User: An aspartate lies on a strand beside aromatic and aliphatic side chains in this site on YbeY, a bacterial endoribonuclease. Which mutations help a minibinder fit there?

Target: MSSFTFTVHKPASIRYPQKLLNRLQEMLKQHDIARRKNVHASLVWVGEKRMARLQAAYRGKSAATNVLTFPYERVGDSYQTDIVLCRNVIAKDAKKRKVTLEQETTHLILHGLLHVLGFEHHTARGRMKMETLEQMLLEDIFGRSFKDLHGISDGA

Starting binder: SKRLLEKALALVRQPKASFVMLFVLFDMAEEEEKKKNKKAAERIKEMSEKAAGILAKAAAGPNPPKKSERERVKKELEKLIKEALKLL

Advisor: All structures and binding effects here are computed estimates, untested by experiment. Each step mutates the binder and is compared with the reference, the best design so far.

User: What does Phe19→His + Pro65→Tyr do? Phe19, in helix 2, packs on target Tyr72 and makes a backbone hydrogen bond to Asp82; loop residue Pro65 touches target Pro71 and Glu73.

Advisor: The variant is a poorer predicted binder. Tyr65 pairs its backbone with those same partners, but His19 has only a backbone bond to Tyr72, and binder Leu55 leaves target Phe70 and Tyr72. Lost aromatic packing may outweigh the gains.

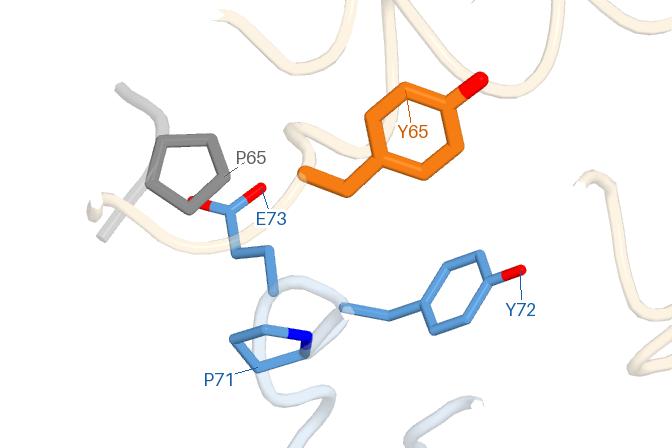
Pro65→Tyr near target Pro71, Tyr72 and Glu73, with the old binder overlaid on the new pose (old side chain gray, new orange, target blue). In every panel, a dashed line is a polar contact in that particular model; the text counts only contacts that most of the models share.

User: And Ala58→Val? This helix 3 alanine touches target Tyr72.

Advisor: It is predicted to be beneficial and becomes the reference. The pose shifts, and Val58 meets target Phe70, Pro71 and Tyr72. Its branched side chain probably covers these rings better than a methyl group can.

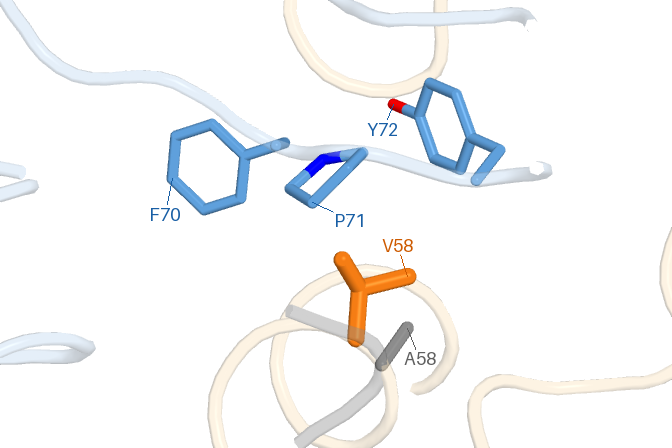
Ala58→Val beside target Phe70, Pro71 and Tyr72.

User: What about Val20→Lys + Asp27→Leu, in helix 2? Val20 packs against target Val44, Phe70, Asp82 and Val84, while Asp27 forms salt bridges with target Arg50 and Arg53.

Advisor: This is expected to be a much weaker binder, and no reliable pose emerges. Putting charge into a largely hydrophobic pocket and removing the arginines' partner could both contribute.

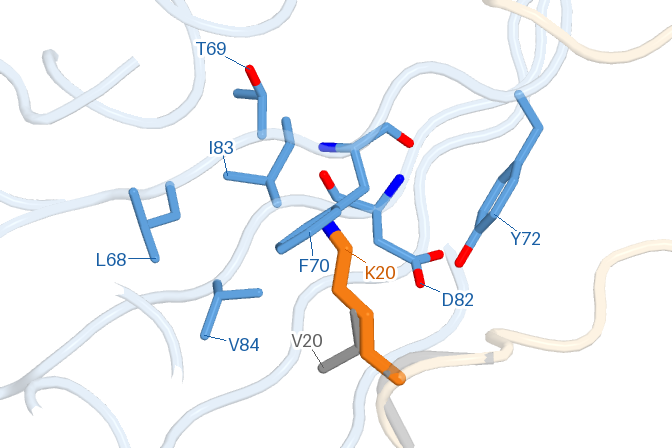
Val20→Lys overlaid on the reference pose, near target Phe70, Asp82 and Val84.

User: How does Met21→Leu + Val58→Ala fare? Met21, in helix 2, touches target His9 and Val44; Val58 covers the three rings.

Advisor: The pair is predicted to be deleterious. Leu21 keeps both partners, whereas Ala58 has no steady contact, so undoing the valine is the likelier cause.

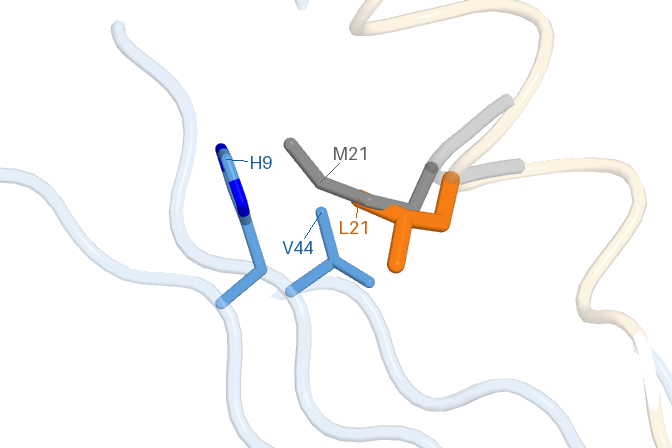
Met21→Leu beside target His9 and Val44.

User: What happens with Lys16→Asn? This loop lysine rests on target His40 and Gln80, bonding to Gln80 through its backbone.

Advisor: The result is a poorer predicted binder. Asn16 still touches both and hydrogen-bonds to Gln80, so the contacts offer no clear explanation.

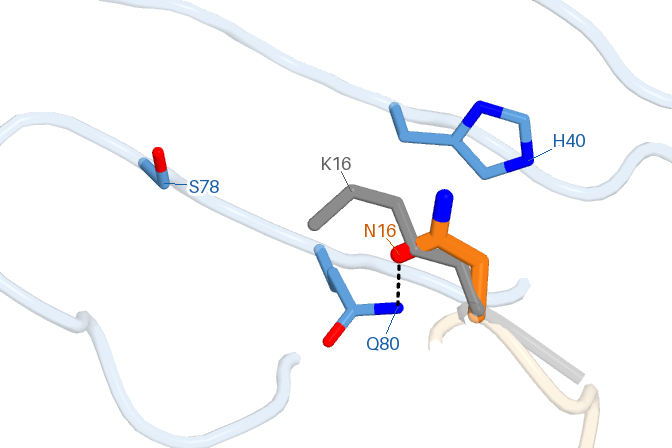
Lys16→Asn near target His40, Ser78 and Gln80.

User: And Lys16→Arg + Asp27→Lys, changing that lysine and the acid paired with target Arg50 and Arg53?

Advisor: Together they are predicted to be strongly deleterious. Arg16 preserves the lysine's contacts, but Lys27 brings positive charge close to Arg53, and binder Val58 leaves its rings. Repulsion is a plausible cause, though neither mutation is isolated.

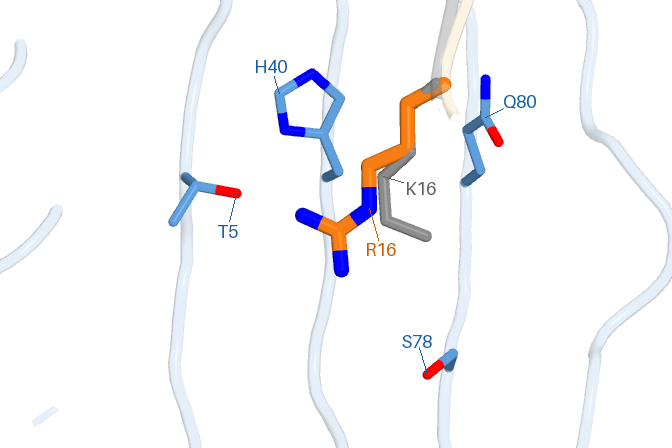
Lys16→Arg near target His40, Ser78 and Gln80.

User: What of Phe23→Trp? This helix 2 ring lies against target Leu54.

Advisor: A much weaker binder is expected. Trp23 also reaches target Arg50 and Arg53, but binder Val58 loses target Phe70 and Pro71. The larger ring may lever the binder away from that patch.

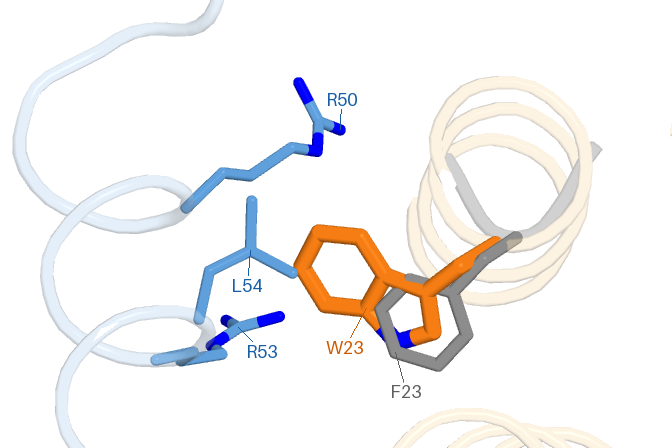
Phe23→Trp beside target Arg50, Arg53 and Leu54.

User: What does Ser18→Glu do? This loop serine hydrogen-bonds to target Asp82.

Advisor: It gives a far poorer predicted binder, with no dependable pose. Glutamate presumably replaces a small hydrogen-bond donor with a longer group that repels the aspartate.

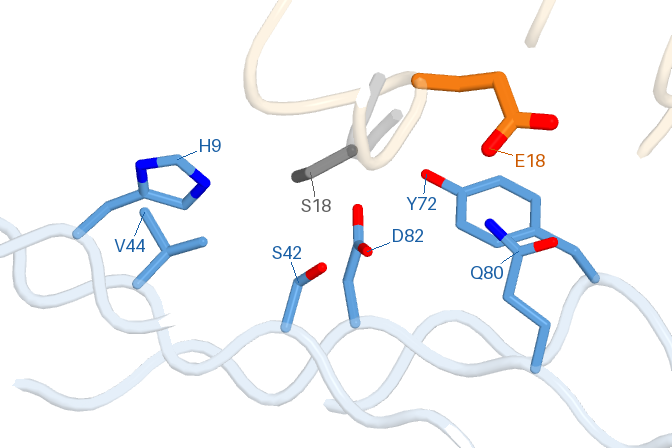
Ser18→Glu overlaid on the reference pose, near target Ser42, Gln80 and Asp82.

User: And Ala17→Lys, where the loop only grazes target Gln80?

Advisor: That is predicted to be strongly deleterious. Lys17 merely brushes target Gln80 and Asp82, and binder Lys16 loses its backbone bond to Gln80. The long side chain may disturb the loop.

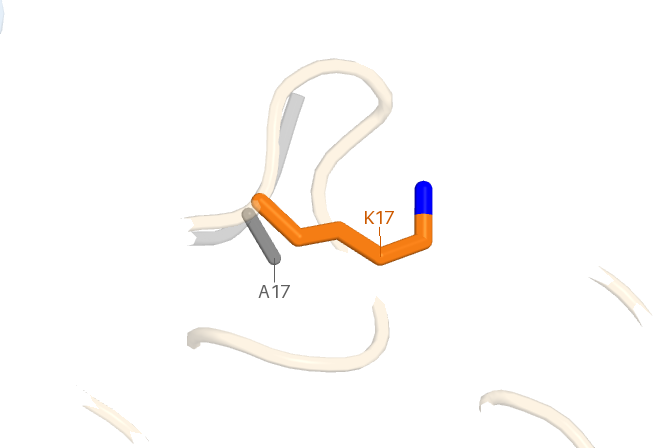
Ala17→Lys, with no target residue close enough to be drawn.

User: How about Ser18→Ile + Val20→Tyr? Both original residues bond to target Asp82, Val20 through its backbone as it sits in the pocket.

Advisor: The variant is expected to be a far weaker binder, and its placement is uncertain. Isoleucine lacks serine's hydroxyl and tyrosine may overfill the pocket; either could be responsible.

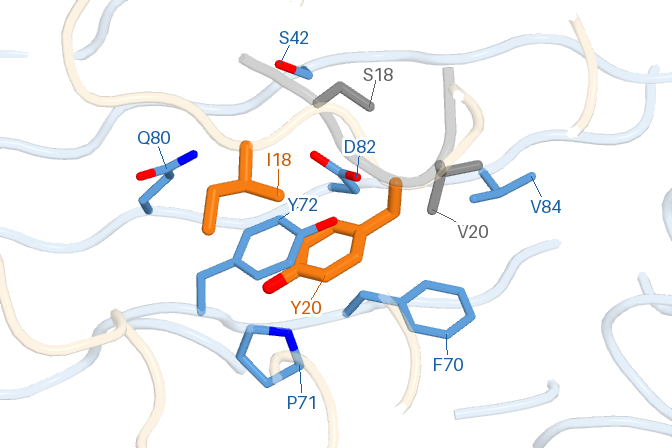
Ser18→Ile + Val20→Tyr overlaid on the reference pose, near target Phe70, Asp82 and Val84.

User: What about Ser18→Phe alone, at that hydrogen bond to target Asp82?

Advisor: It is a much poorer predicted binder, again without a trustworthy pose. Every replacement tried here is larger than serine and lacks its hydroxyl, suggesting that the position needs a small donor.

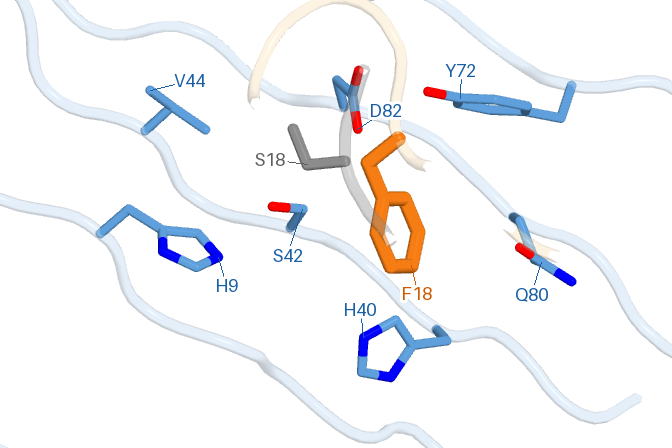
Ser18→Phe near target Ser42, Gln80 and Asp82.

User: And Ala17→Arg, at the light contact with target Gln80?

Advisor: This too is predicted to be strongly deleterious. Arg17 hydrogen-bonds to target Tyr72, but backbone bonds from binder Lys16 to Gln80 and binder Phe19 to Tyr72 disappear. As with lysine, a long cationic side chain seems to unsettle the loop.

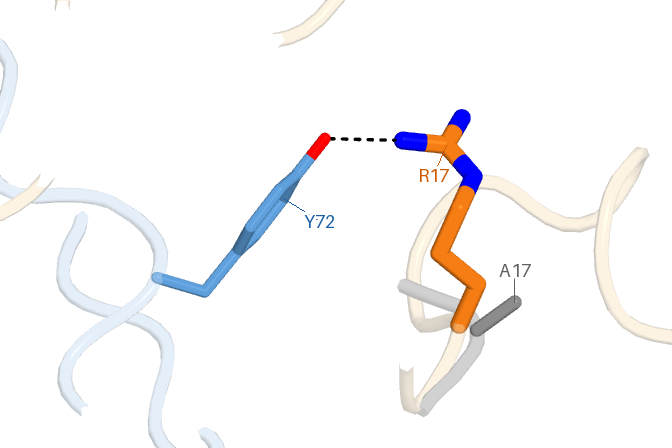
Ala17→Arg beside target Tyr72.

User: What does Lys16→His + Leu55→Ile do? Lys16 contacts target His40 and Gln80; Leu55, in helix 3, packs on target Tyr58, Phe70 and Tyr72.

Advisor: The pair is predicted to be roughly neutral, and the reference stays. His16 keeps only His40, while Ile55 retains Tyr58 and Phe70. The lost contacts may be dispensable, or the two effects may cancel.

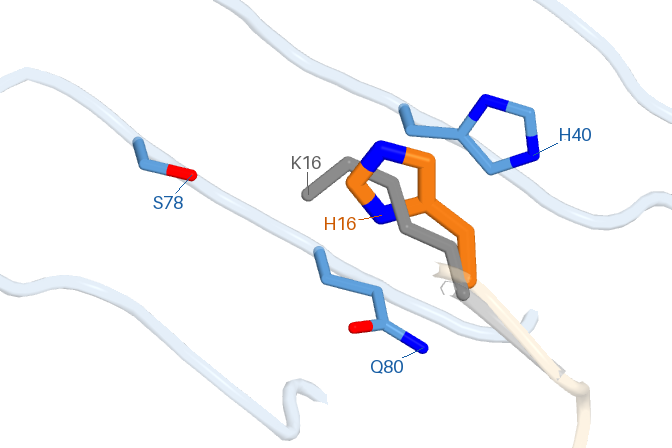
Lys16→His near target His40, Ser78 and Gln80.

User: And Phe19→Leu? The phenylalanine packs on target Tyr72 and bonds to it through the backbone.

Advisor: It is expected to be a weaker binder. Leu19 keeps Tyr72 and adds target Phe70 and a backbone bond to Asp82, but binder Val58 loses target Pro71 and Tyr72. Since the histidine variant also lost packing nearby, phenylalanine may best support this cluster.

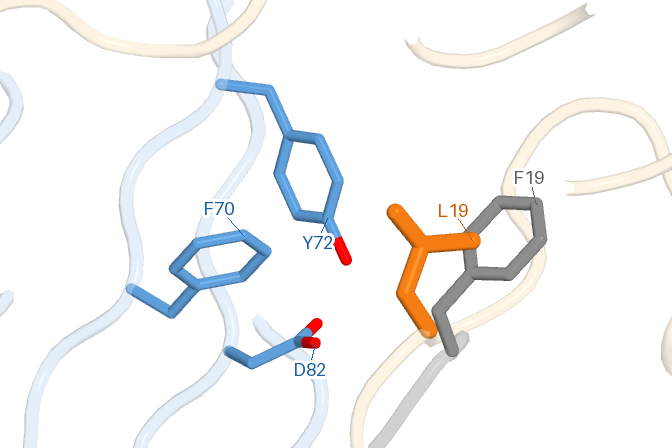
Phe19→Leu near target Phe70, Tyr72 and Asp82.

User: What happens with Leu11→Ser? This helix 1 leucine leans on target His9.

Advisor: The change is predicted to be strongly deleterious. Ser11 makes no lasting target contact, and binder Val58 slips off target Pro71 and Tyr72. Leucine may steady both the pose and the binder's own fold.

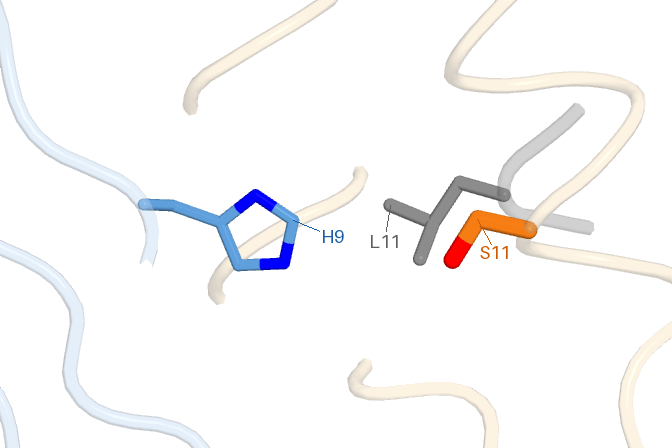
Leu11→Ser near target His9.

User: How does Lys16→Asn + Val20→Ala fare? Lys16 touches target His40 and Gln80; Val20 sits among target Val44, Phe70, Asp82 and Val84.

Advisor: It is a better predicted binder and becomes the reference. Asn16 keeps His40 and the backbone bond to Gln80. Ala20 retains only Asp82, backbone bond included, while binder Phe23 gains target Arg53 and Ala57, and binder Val24 gains target Val46. Asn16 alone was unfavorable, so alanine probably drives the gain, perhaps by letting helix 2 settle closer. That would also fit the results with the larger lysine and tyrosine.

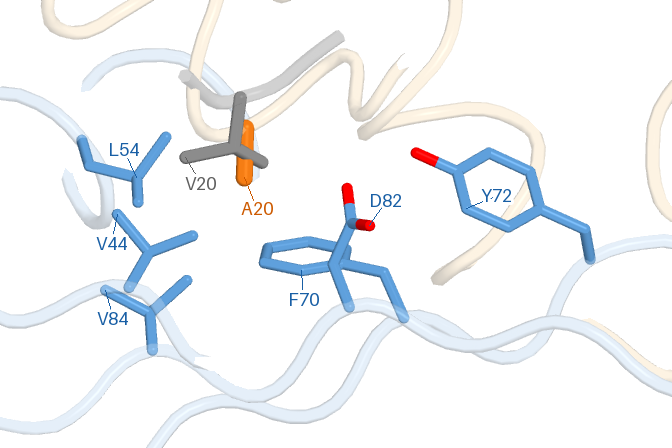
Val20→Ala near target Val44, Phe70, Asp82 and Val84.

User: Which design is best overall?

Advisor: The one carrying Lys16→Asn + Val20→Ala + Ala58→Val. It is a far better predicted binder than the start, with a confidently modeled interface.

Final binder: SKRLLEKALALVRQPNASFAMLFVLFDMAEEEEKKKNKKAAERIKEMSEKAAGILAKVAAGPNPPKKSERERVKKELEKLIKEALKLL

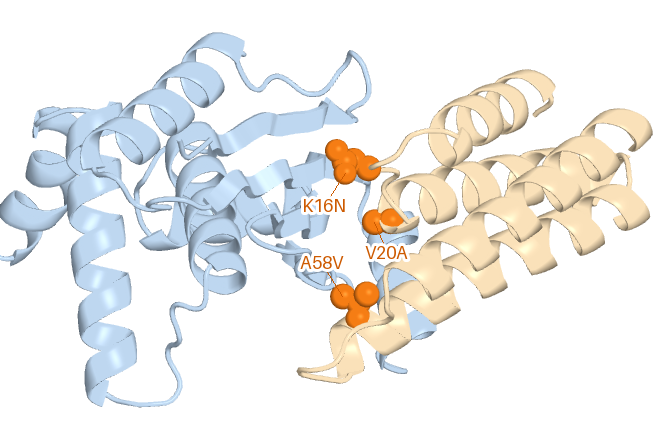
The final complex, with the target pale blue, the binder pale orange and side chains that differ from the start as orange spheres.

User: So what does this target want from a binder?

Advisor: The predictions favor small residues near target Asp82: binder Ser18 donates a hydrogen bond, and the backbones of Phe19 and Ala20 add to it. Binder position 17 favors alanine, while position 16 allows some variation.

Hydrophobic packing surrounds this polar anchor. The models favor binder Val58 on target Phe70, Pro71 and Tyr72, Phe19 on Tyr72, Phe23 on Leu54, and leucine at 11. Target Arg50 and Arg53 appear to want acidic partners, supplied by binder Asp27 and Glu31.

They disfavor long cationic side chains at binder position 17, larger residues at 18, tryptophan at 23 and, judging from paired mutations, bulk at 20 or loss of the acid at 27. New contacts tend not to pay when Val58 loses its packing.